Reshaping a minibinder for a Macrococcus DUF1033 protein

The surface this binder covered, on a DUF1033 family protein from Macrococcus, combined a patch of aromatic side chains with aspartates and glutamates spread over the surrounding loops, strands and short helices.

The target sequence, possibly one domain of the protein: MFQIKIMRADYEGWWLFEDWQEKVVLTKTFETRAEFMAGYQKQLIDLRQQYPNEVIGKYNIHAFYKNCELEFCEECDEDVQIYHSVIPLENGDVLQDGKLCKCIN

The starting minibinder, 87 residues long: NRRRSEEAAELKERVEEAFEELAENDDSKNIRRLEELLQAYAEIFDSDDYMTASSARLLFRIVKKVRKKPPSDRDIRRAKKLIEALN

This is the structural model for those sequences.
């Protein structure tokens, strides 16, 4: 079982901090690797149409943002950047080392 | 650039030590020392590496939060993960 989870957080999703699953706003599920690879590529294409900024970090995880999307952080008393990140999973585990993502990129 | 890499590595060690001291004693002197070390690191390491920039940004955010209340265990674990990503 393959999944794509979209995170909305005040940090890039590749950090996978302990609260990252609390930041998930959308989950897509795929039965086959082929369906997943197509869905993953389409998700990246769709986000590139919505967001001018894209960065890639650990585990080949993509994060998207726009400069004007900020939220006030009461704990740090400042506005902070919001990121939308695409997290790929296989059988509940975050796909790491980037092997699958190398085939897509 | 070898000289800058060696200075950055030394400052990274000092940042790690300062966070360990902060975990044991969160007084204002330790917080100020950590801010100064992070600022010195940022000024030396002129990096196109987004990962390093993201790590430093999030570490500064943790320092700001700790000014208001003592760091949680989660704050410390997050900081350690971020420090490992500093060059």
């Amino acid at each position: 079982m393959f999944q794509i989870k979209i995170m909305r957080a005040d940090y890039e999703g590749w950090w996978l901090f302990e609260d990252w699953q609390e930041k998930v706003v959308l989950t897509k599920t795929f039965e086959t690797r082929a369906e997943f690879m197509a869905g993953y590529q389409k998700q990246l294409i769709d986000l590139r149409q919505q967001y001018p900024n894209e960065v890639i970090g650990k585990y080949n995880i993509h994060a998207f943002y726009k400069n004007c999307e900020l939220e006030f952080c009461e704990e740090c008393d400042e506005d902070v950047q919001i990121y939308h990140s695409v997290i790929p999973l296989e059988n509940g585990d975050v796909l790491q080392d980037g092997k699958l993502c190398k085939c897509i990129n | 650039n070898r000289r800058r890499s060696e200075e950055a590595a030394e400052l990274k060690e000092r940042v790690e030590e300062a966070f360990e001291e902060l975990a044991e004693n969160d007084d204002s002197k330790n917080i100020r020392r950590l801010e100064e070390l992070l600022q010195a690191y940022a000024e030396i390491f002129d990096s196109d590496d987004y990962m390093t920039a993201s790590s430093a940004r999030l570490l500064f955010r943790i320092v700001k939060k700790v000014r208001k209340k003592p760091p949680s265990d989660r704050d410390i674990r997050r900081a350690k993960k971020l420090i490992e990503a500093l060059n």

The binder's third helix ran from the target's W14 and W15, past E12 and D10, to E75 and E78. Its fourth helix lay against W15, F17, E18 and D19. Every structure and outcome here was computed, not measured. Each design was built from the best so far, the working design, and compared with it. Replacements always refer to binder positions.

1. The first change was S to A at position 55 and K to I at 65, and the predicted hold on the target was neither tighter nor looser. Both sites lay in helix 3. Alanine touched the target's W15 as serine had. Isoleucine stayed against the target's E75 but gave up lysine's salt bridge to it and the contact with C76, so that charge pair seemed dispensable. The starting sequence remained the working design.

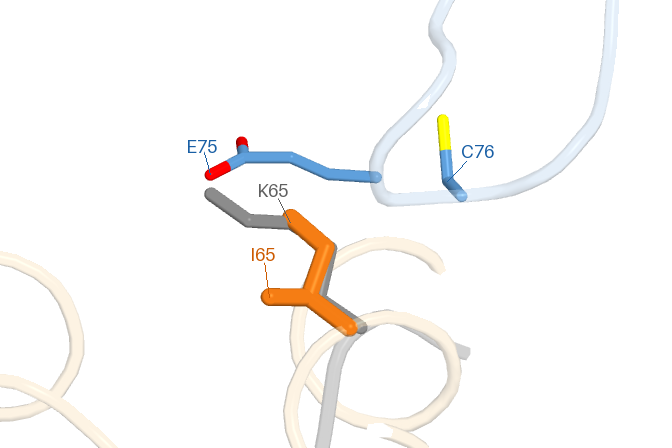
K to I at position 65 beside the target's E75 and C76, with the old side chain gray, the new one orange and target residues blue. Here and below, any dashes link polar atoms that lie close in one sampled model; the text goes by what most predictions agree on, which may be fewer bonds.

2. For the binder carrying Y to P at position 50, K to R at 69 and R to K at 74, predicted association was favored over the working design. Proline, early in helix 3 where its ring is easily accommodated, touched the target's W14 but lost tyrosine's hydrogen bonds to E12 and Y83. The loop arginine gained a salt bridge to the target's E75, while position 74 switched partners from E18 to D19. The added bridge may have helped, though no replacement was tested alone. All three were carried forward.

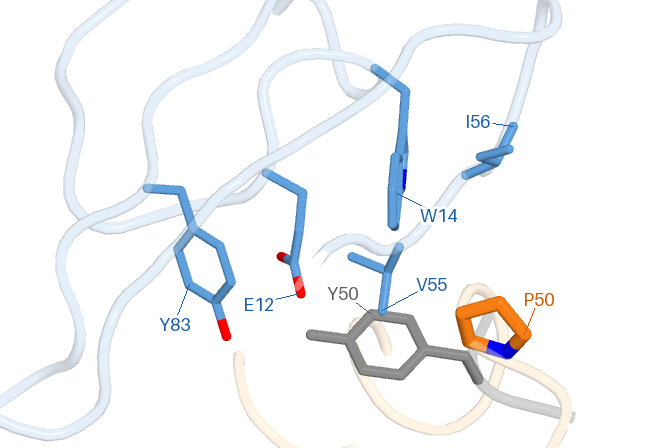
Y to P at position 50, with the target's E12, W14, V55, I56 and Y83.

3. R to G at position 57, R to P at 61 and R to K at 77 gave a far worse predicted binder, which could not be placed reliably on the target. The binder's R57 had paired with the target's E12 and hydrogen-bonded to Y83, R61 had gripped D10, and R77 had paired with E18. Glycine and proline removed charges facing an acidic surface, and both tend to destabilize the middle of a helix. The design was dropped.

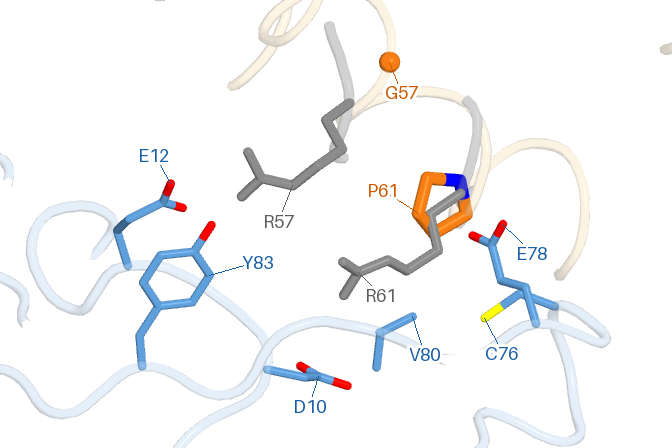
R to P at 61 and R to G at 57, laid onto the earlier pose near the target's D10, E12, C76, V80 and Y83.

4. With M to V at position 51, S to A at 55 and K to I at 65, the modelled hold was tighter. Valine kept methionine's contacts with the target's W15, G57 and K58 and let go of W14, while the binder's P50 picked up the target's V55. Alanine still met W15, and isoleucine lay against E75 and C76. Those two replacements had been neutral in design 1, which hinted that the compact valine helped, although the background had also changed. This became the working design.

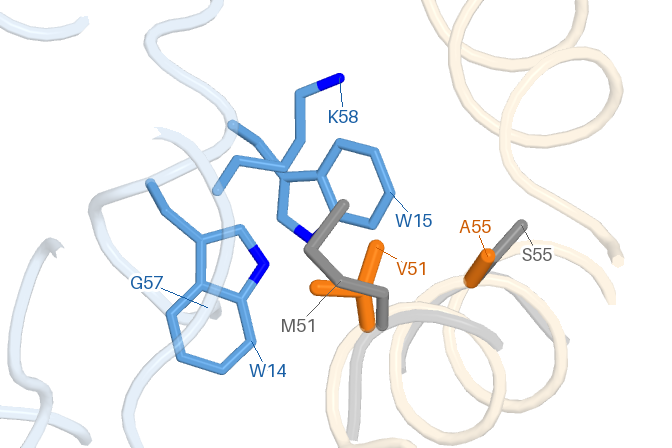
M to V at 51 and S to A at 55, with the target's W14, W15, G57 and K58.

5. For the binder with A to Y at position 55 and L to V at 82, predicted association was strongly disfavored. Tyrosine still touched the target's W15, and valine, in helix 4, still touched W15 and F17. The binder even gained contacts elsewhere, so the contacts alone did not explain the drop. Tyrosine may have crowded the tryptophan, or the shorter valine may have covered the rings less well. Neither was kept.

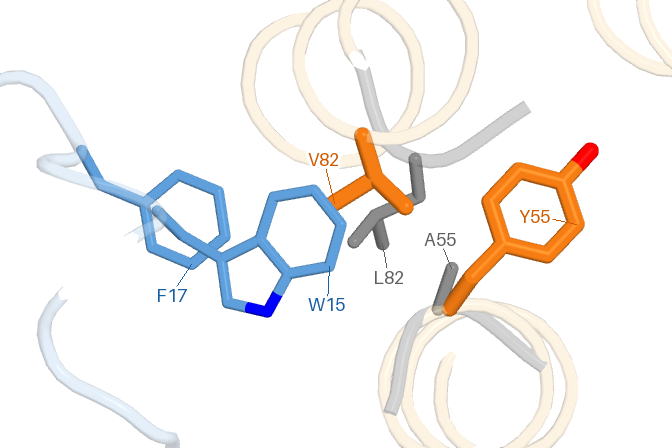
L to V at 82 and A to Y at 55, with the target's W15 and F17.

6. Y to F at position 41 and P to L at 71 probably made a better binder, according to the prediction. Neither position, one in helix 2 and one in a loop, had steady contact with the target before or after, and the binder's I65 lost its contact with the target's C76. The interface offered no explanation, though an effect on the binder's own fold was possible. Both replacements joined the working design.

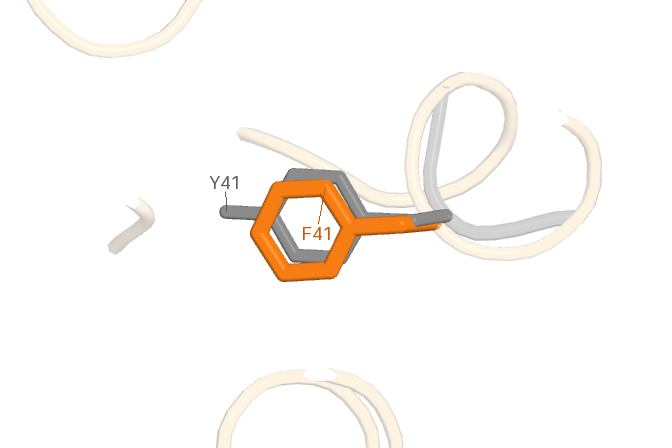
Y to F at position 41, with no target residue close enough to be drawn.

7. The change was R to H at position 57, I to Q at 65 and R to M at 77, and the predicted hold was looser. Glutamine touched the target's E75 just as isoleucine had. Histidine, shorter than arginine and mostly uncharged, lost steady contact with E12 and Y83, and methionine lost E18. The missing salt bridges were the likeliest cause, and the working design stood.

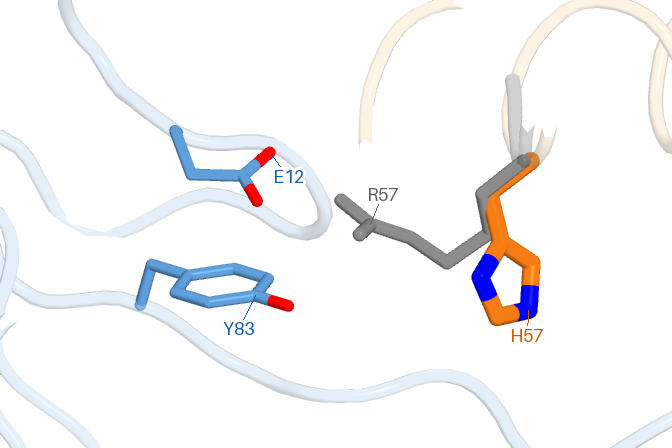
R to H at position 57, with the target's E12 and Y83.

8. For the binder carrying V to A at position 51, A to L at 55 and A to E at 85, modelled association was heavily disfavored, and its position on the target became uncertain. All three original residues had touched the target's W15. The replacements shrank one nonpolar neighbor of that ring, enlarged another and put a charge on the third. Any of these could have spoiled the fit, and none was kept.

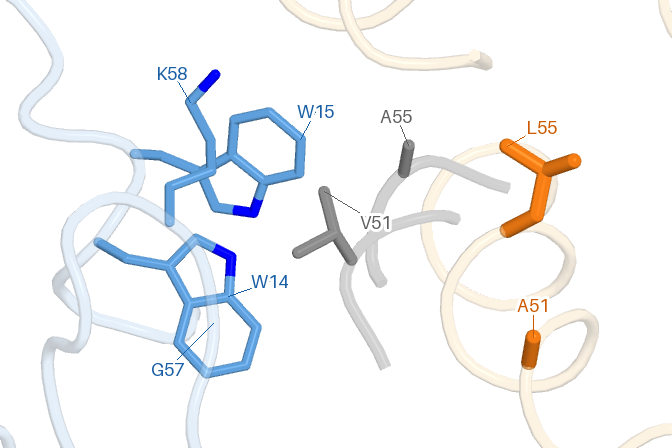
V to A at 51 and A to L at 55, laid onto the earlier pose beside the target's W14, W15, G57 and K58.

9. S to K at position 54, K to L at 68 and R to I at 78 made a much worse predicted binder, with no dependable docking. The small serine had hydrogen-bonded to the target's E12 and W15, where lysine may not have fitted. The binder's K68 had bonded to the target's E74 backbone and paired with D77, and R78 had paired with D19. Nonpolar side chains could supply none of those bonds. The design was set aside.

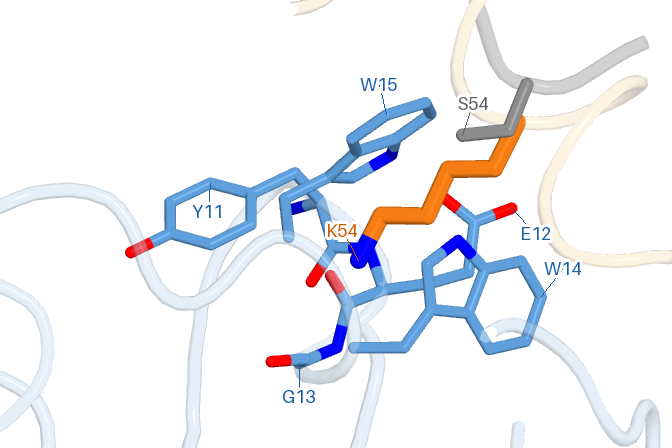
S to K at position 54, laid onto the earlier pose among the target's Y11, E12, G13, W14 and W15.

10. After S to Q at position 54, R to M at 57 and K to M at 74, the computed hold was far looser and the binding geometry unresolved. Glutamine can form hydrogen bonds, but may have been too long for serine's place beside the target's E12 and W15. The methionines offered length without the charge that had paired with E12 and D19. Nothing was carried forward.

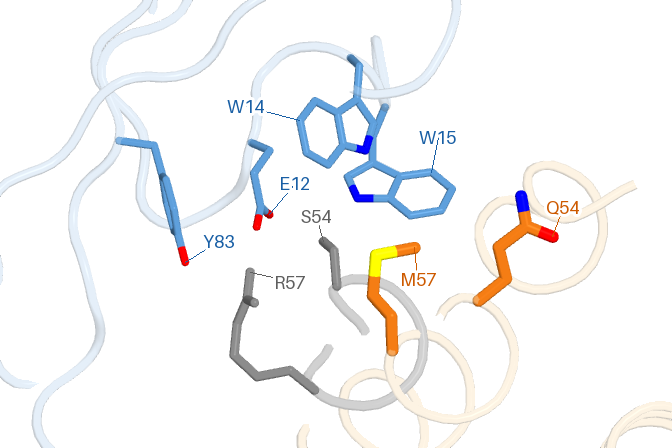
R to M at 57 and S to Q at 54, laid onto the earlier pose near the target's E12, W14, W15 and Y83.

11. With V to I at position 51, R to E at 67 and K to Q at 81, predicted association was on par with the working design. Isoleucine, branched like valine, met the same target residues, W15, G57 and K58. Position 67 had no steady target contact with either charge. Glutamine kept lysine's hydrogen bond to the W15 backbone and its contact with F17, suggesting that position 81 needed a donor more than a charge. The working design was unchanged.

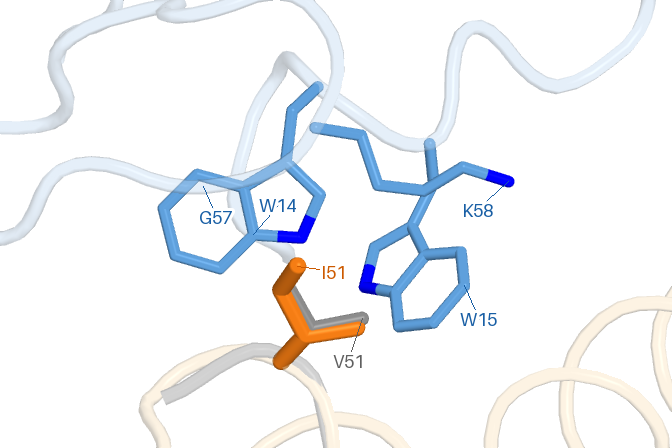
V to I at position 51, with the target's W14, W15, G57 and K58.

12. R to P at position 61, K to N at 64 and K to E at 68 were predicted to make a far worse binder, and no trustworthy complex emerged. These helix 3 residues had formed salt bridges with the target's D10, E78 and D77, respectively. Besides removing those charges, the replacements put a proline inside the helix and pointed an acid toward other acids, both plausible costs. They were discarded.

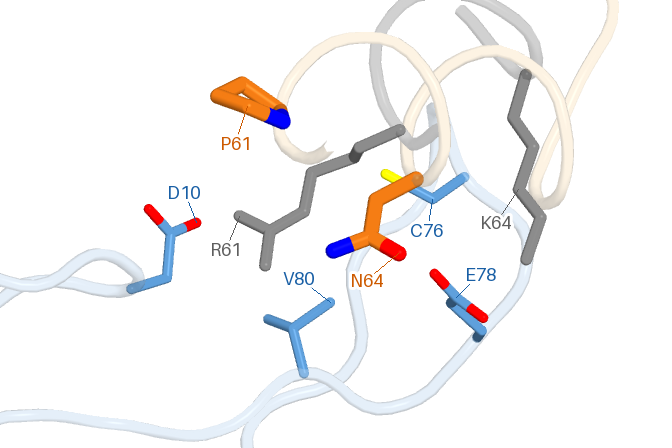
K to N at 64 and R to P at 61, laid onto the earlier pose near the target's D10, C76, E78 and V80.

13. The change was K to R at position 64 and K to Q at 81, which left the predicted hold about the same. Arginine reproduced lysine's salt bridge to the target's E78 and its contact with C76. Glutamine again bonded to the W15 backbone and rested against W15 and F17. Both seemed workable substitutes, but neither was adopted.

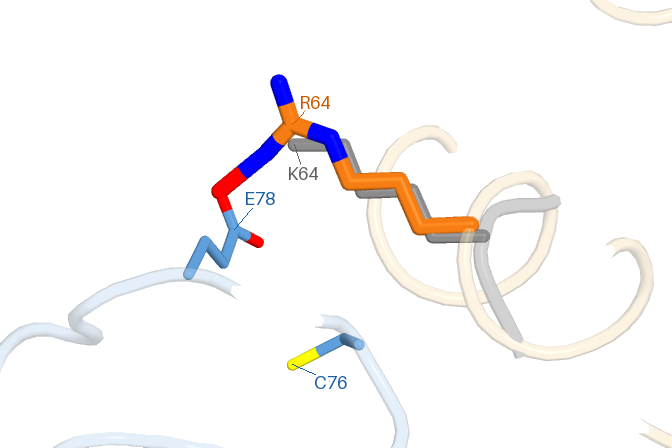
K to R at position 64, with the target's C76 and E78.

14. For the binder carrying R to M at position 61 and R to K at 78, predicted association was strongly disfavored, with no reliable placement. Arginine at 61 had lain against the target's C76 and V80 while bonding to both the side chain and backbone of D10. Methionine could imitate only the nonpolar part. Since lysine preserved the charge at 78, position 61 was the likelier cause. The working design stayed.

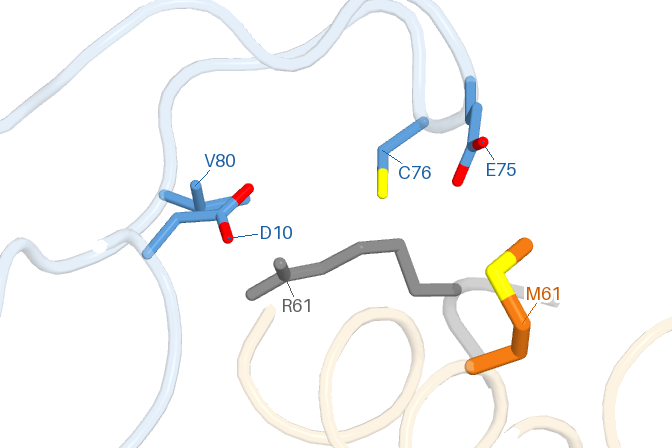
R to M at position 61, with the target's D10, E75, C76 and V80.

15. R to F at position 57, R to E at 61 and K to E at 74 produced a much worse binder in the prediction, one whose orientation was left in doubt. Phenylalanine could not replace arginine's polar bonds to the target's E12 and Y83. The glutamates put negative charges where positive ones had met D10 and D19, probably turning attraction into repulsion. None was retained.

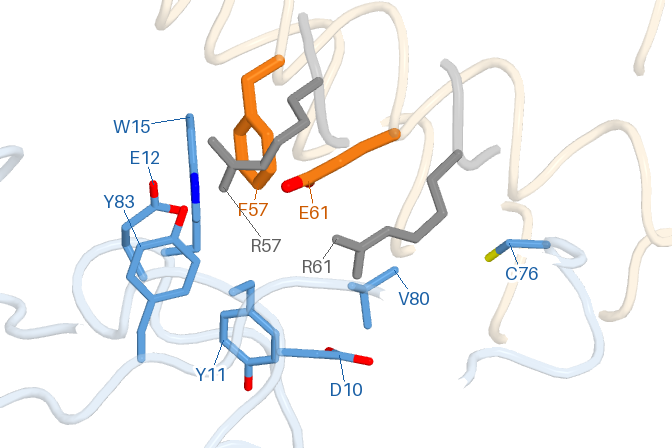
R to E at 61 and R to F at 57, laid onto the earlier pose near the target's D10, Y11, E12, V80 and Y83.

16. With P to E at position 50, K to V at 64 and R to Q at 78, the modelled hold was neither tighter nor looser. Glutamate touched the target's V55, which proline had only grazed. Valine kept the contact with C76 and glutamine the one with F17, but the salt bridges to E78 and D19 disappeared. Those bridges appeared expendable, unless the glutamate had offset their loss. The working design remained in place.

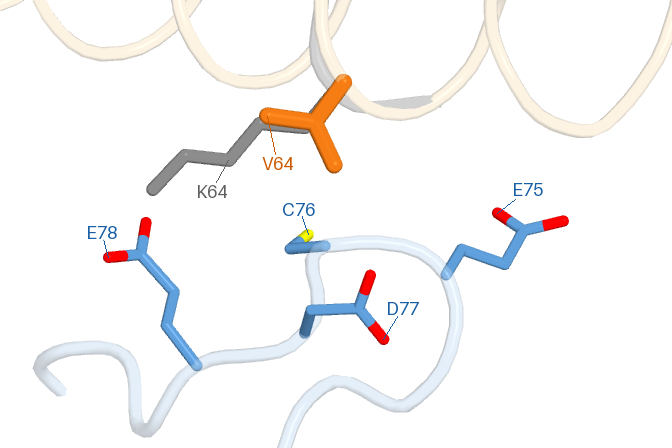
K to V at position 64, with the target's E75, C76, D77 and E78.

17. For the binder with V to A at position 51 and K to R at 64, computed association was heavily disfavored, and the complex could not be modelled with confidence. Arginine at 64 had kept its bridge to the target's E78 in design 13 without apparent harm, so suspicion fell on the alanine. It was probably too small to fill valine's space against the target's W15, G57 and K58. The pair was dropped.

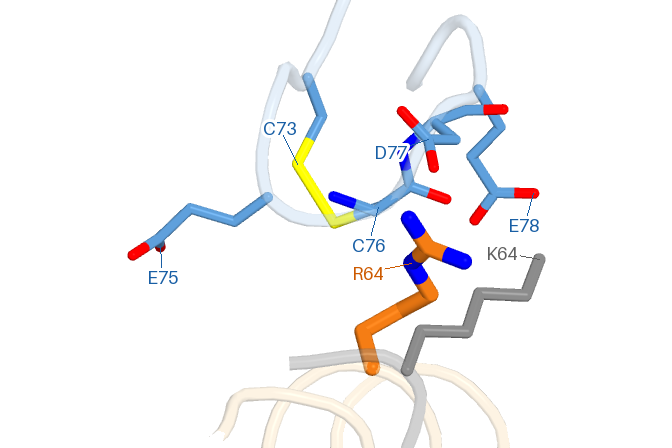
K to R at position 64, laid onto the earlier pose near the target's C73, E75, C76, D77 and E78.

18. R to Q at position 61, K to E at 74 and R to K at 78 gave a far worse predicted binder, again without a dependable position on the target. Glutamine could donate hydrogen bonds but lacked arginine's reach and charge toward the target's D10, and glutamate reversed the charge facing D19. Lysine at 78 was a milder change, though it had also appeared in design 14 and could not be cleared. None was carried forward.

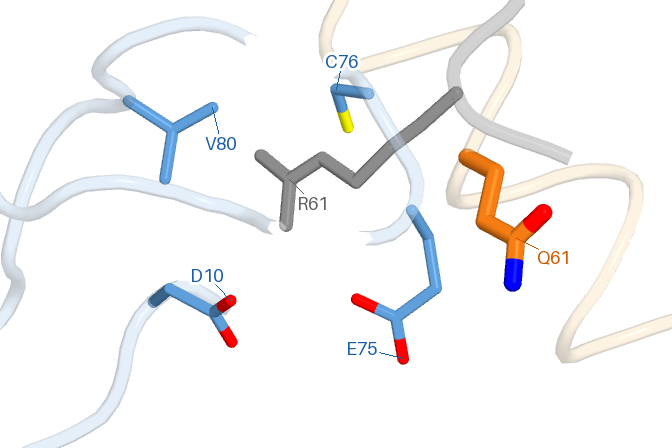
R to Q at position 61, with the target's D10, E75, C76 and V80.

The best overall was design 6, which also carried the replacements from designs 2 and 4. It was predicted to bind far better than the starting sequence, with a confidently modelled interface.

Its sequence: NRRRSEEAAELKERVEEAFEELAENDDSKNIRRLEELLQAFAEIFDSDDPVTASAARLLFRIVKIVRKRPLSDKDIRRAKKLIEALN

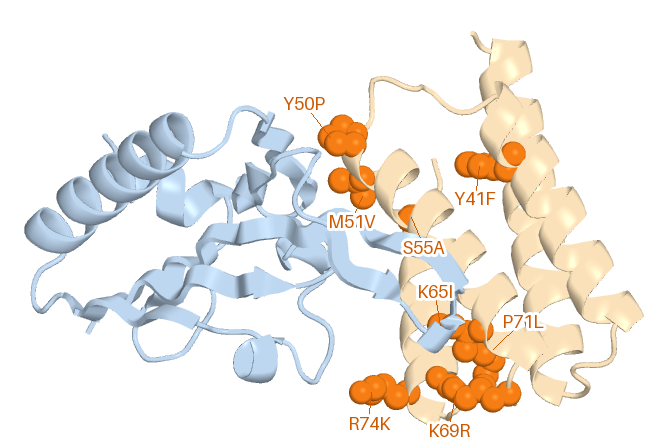
The whole final complex, with the target pale blue, the binder pale orange and side chains that differ from the start as orange spheres.

The predictions favored a close fit around the target's W15 and F17. On the binder, that meant a medium nonpolar side chain at 51, such as valine or isoleucine, a small hydrogen-bonding serine at 54, and alanine or serine at 55. L58, L82 and A85 completed the cover, with a hydrogen-bond donor at 81.

Around that patch, the predictions favored positive charges, above all arginine at 57 for the target's E12 and Y83 and arginine at 61 for D10. Every design that replaced either fared worse, although neither was changed alone. Basic residues at 68, 69, 74 and 77 met further target acids, with less evidence for their individual worth, while positions 50, 64, 65, 67 and 78 allowed more variety. The changes to avoid, as far as these predictions showed, were alanine at 51, larger side chains at 54 or 55, glycine or proline in the middle of helix 3, and acids at 61, 68 or 74, facing the target's own.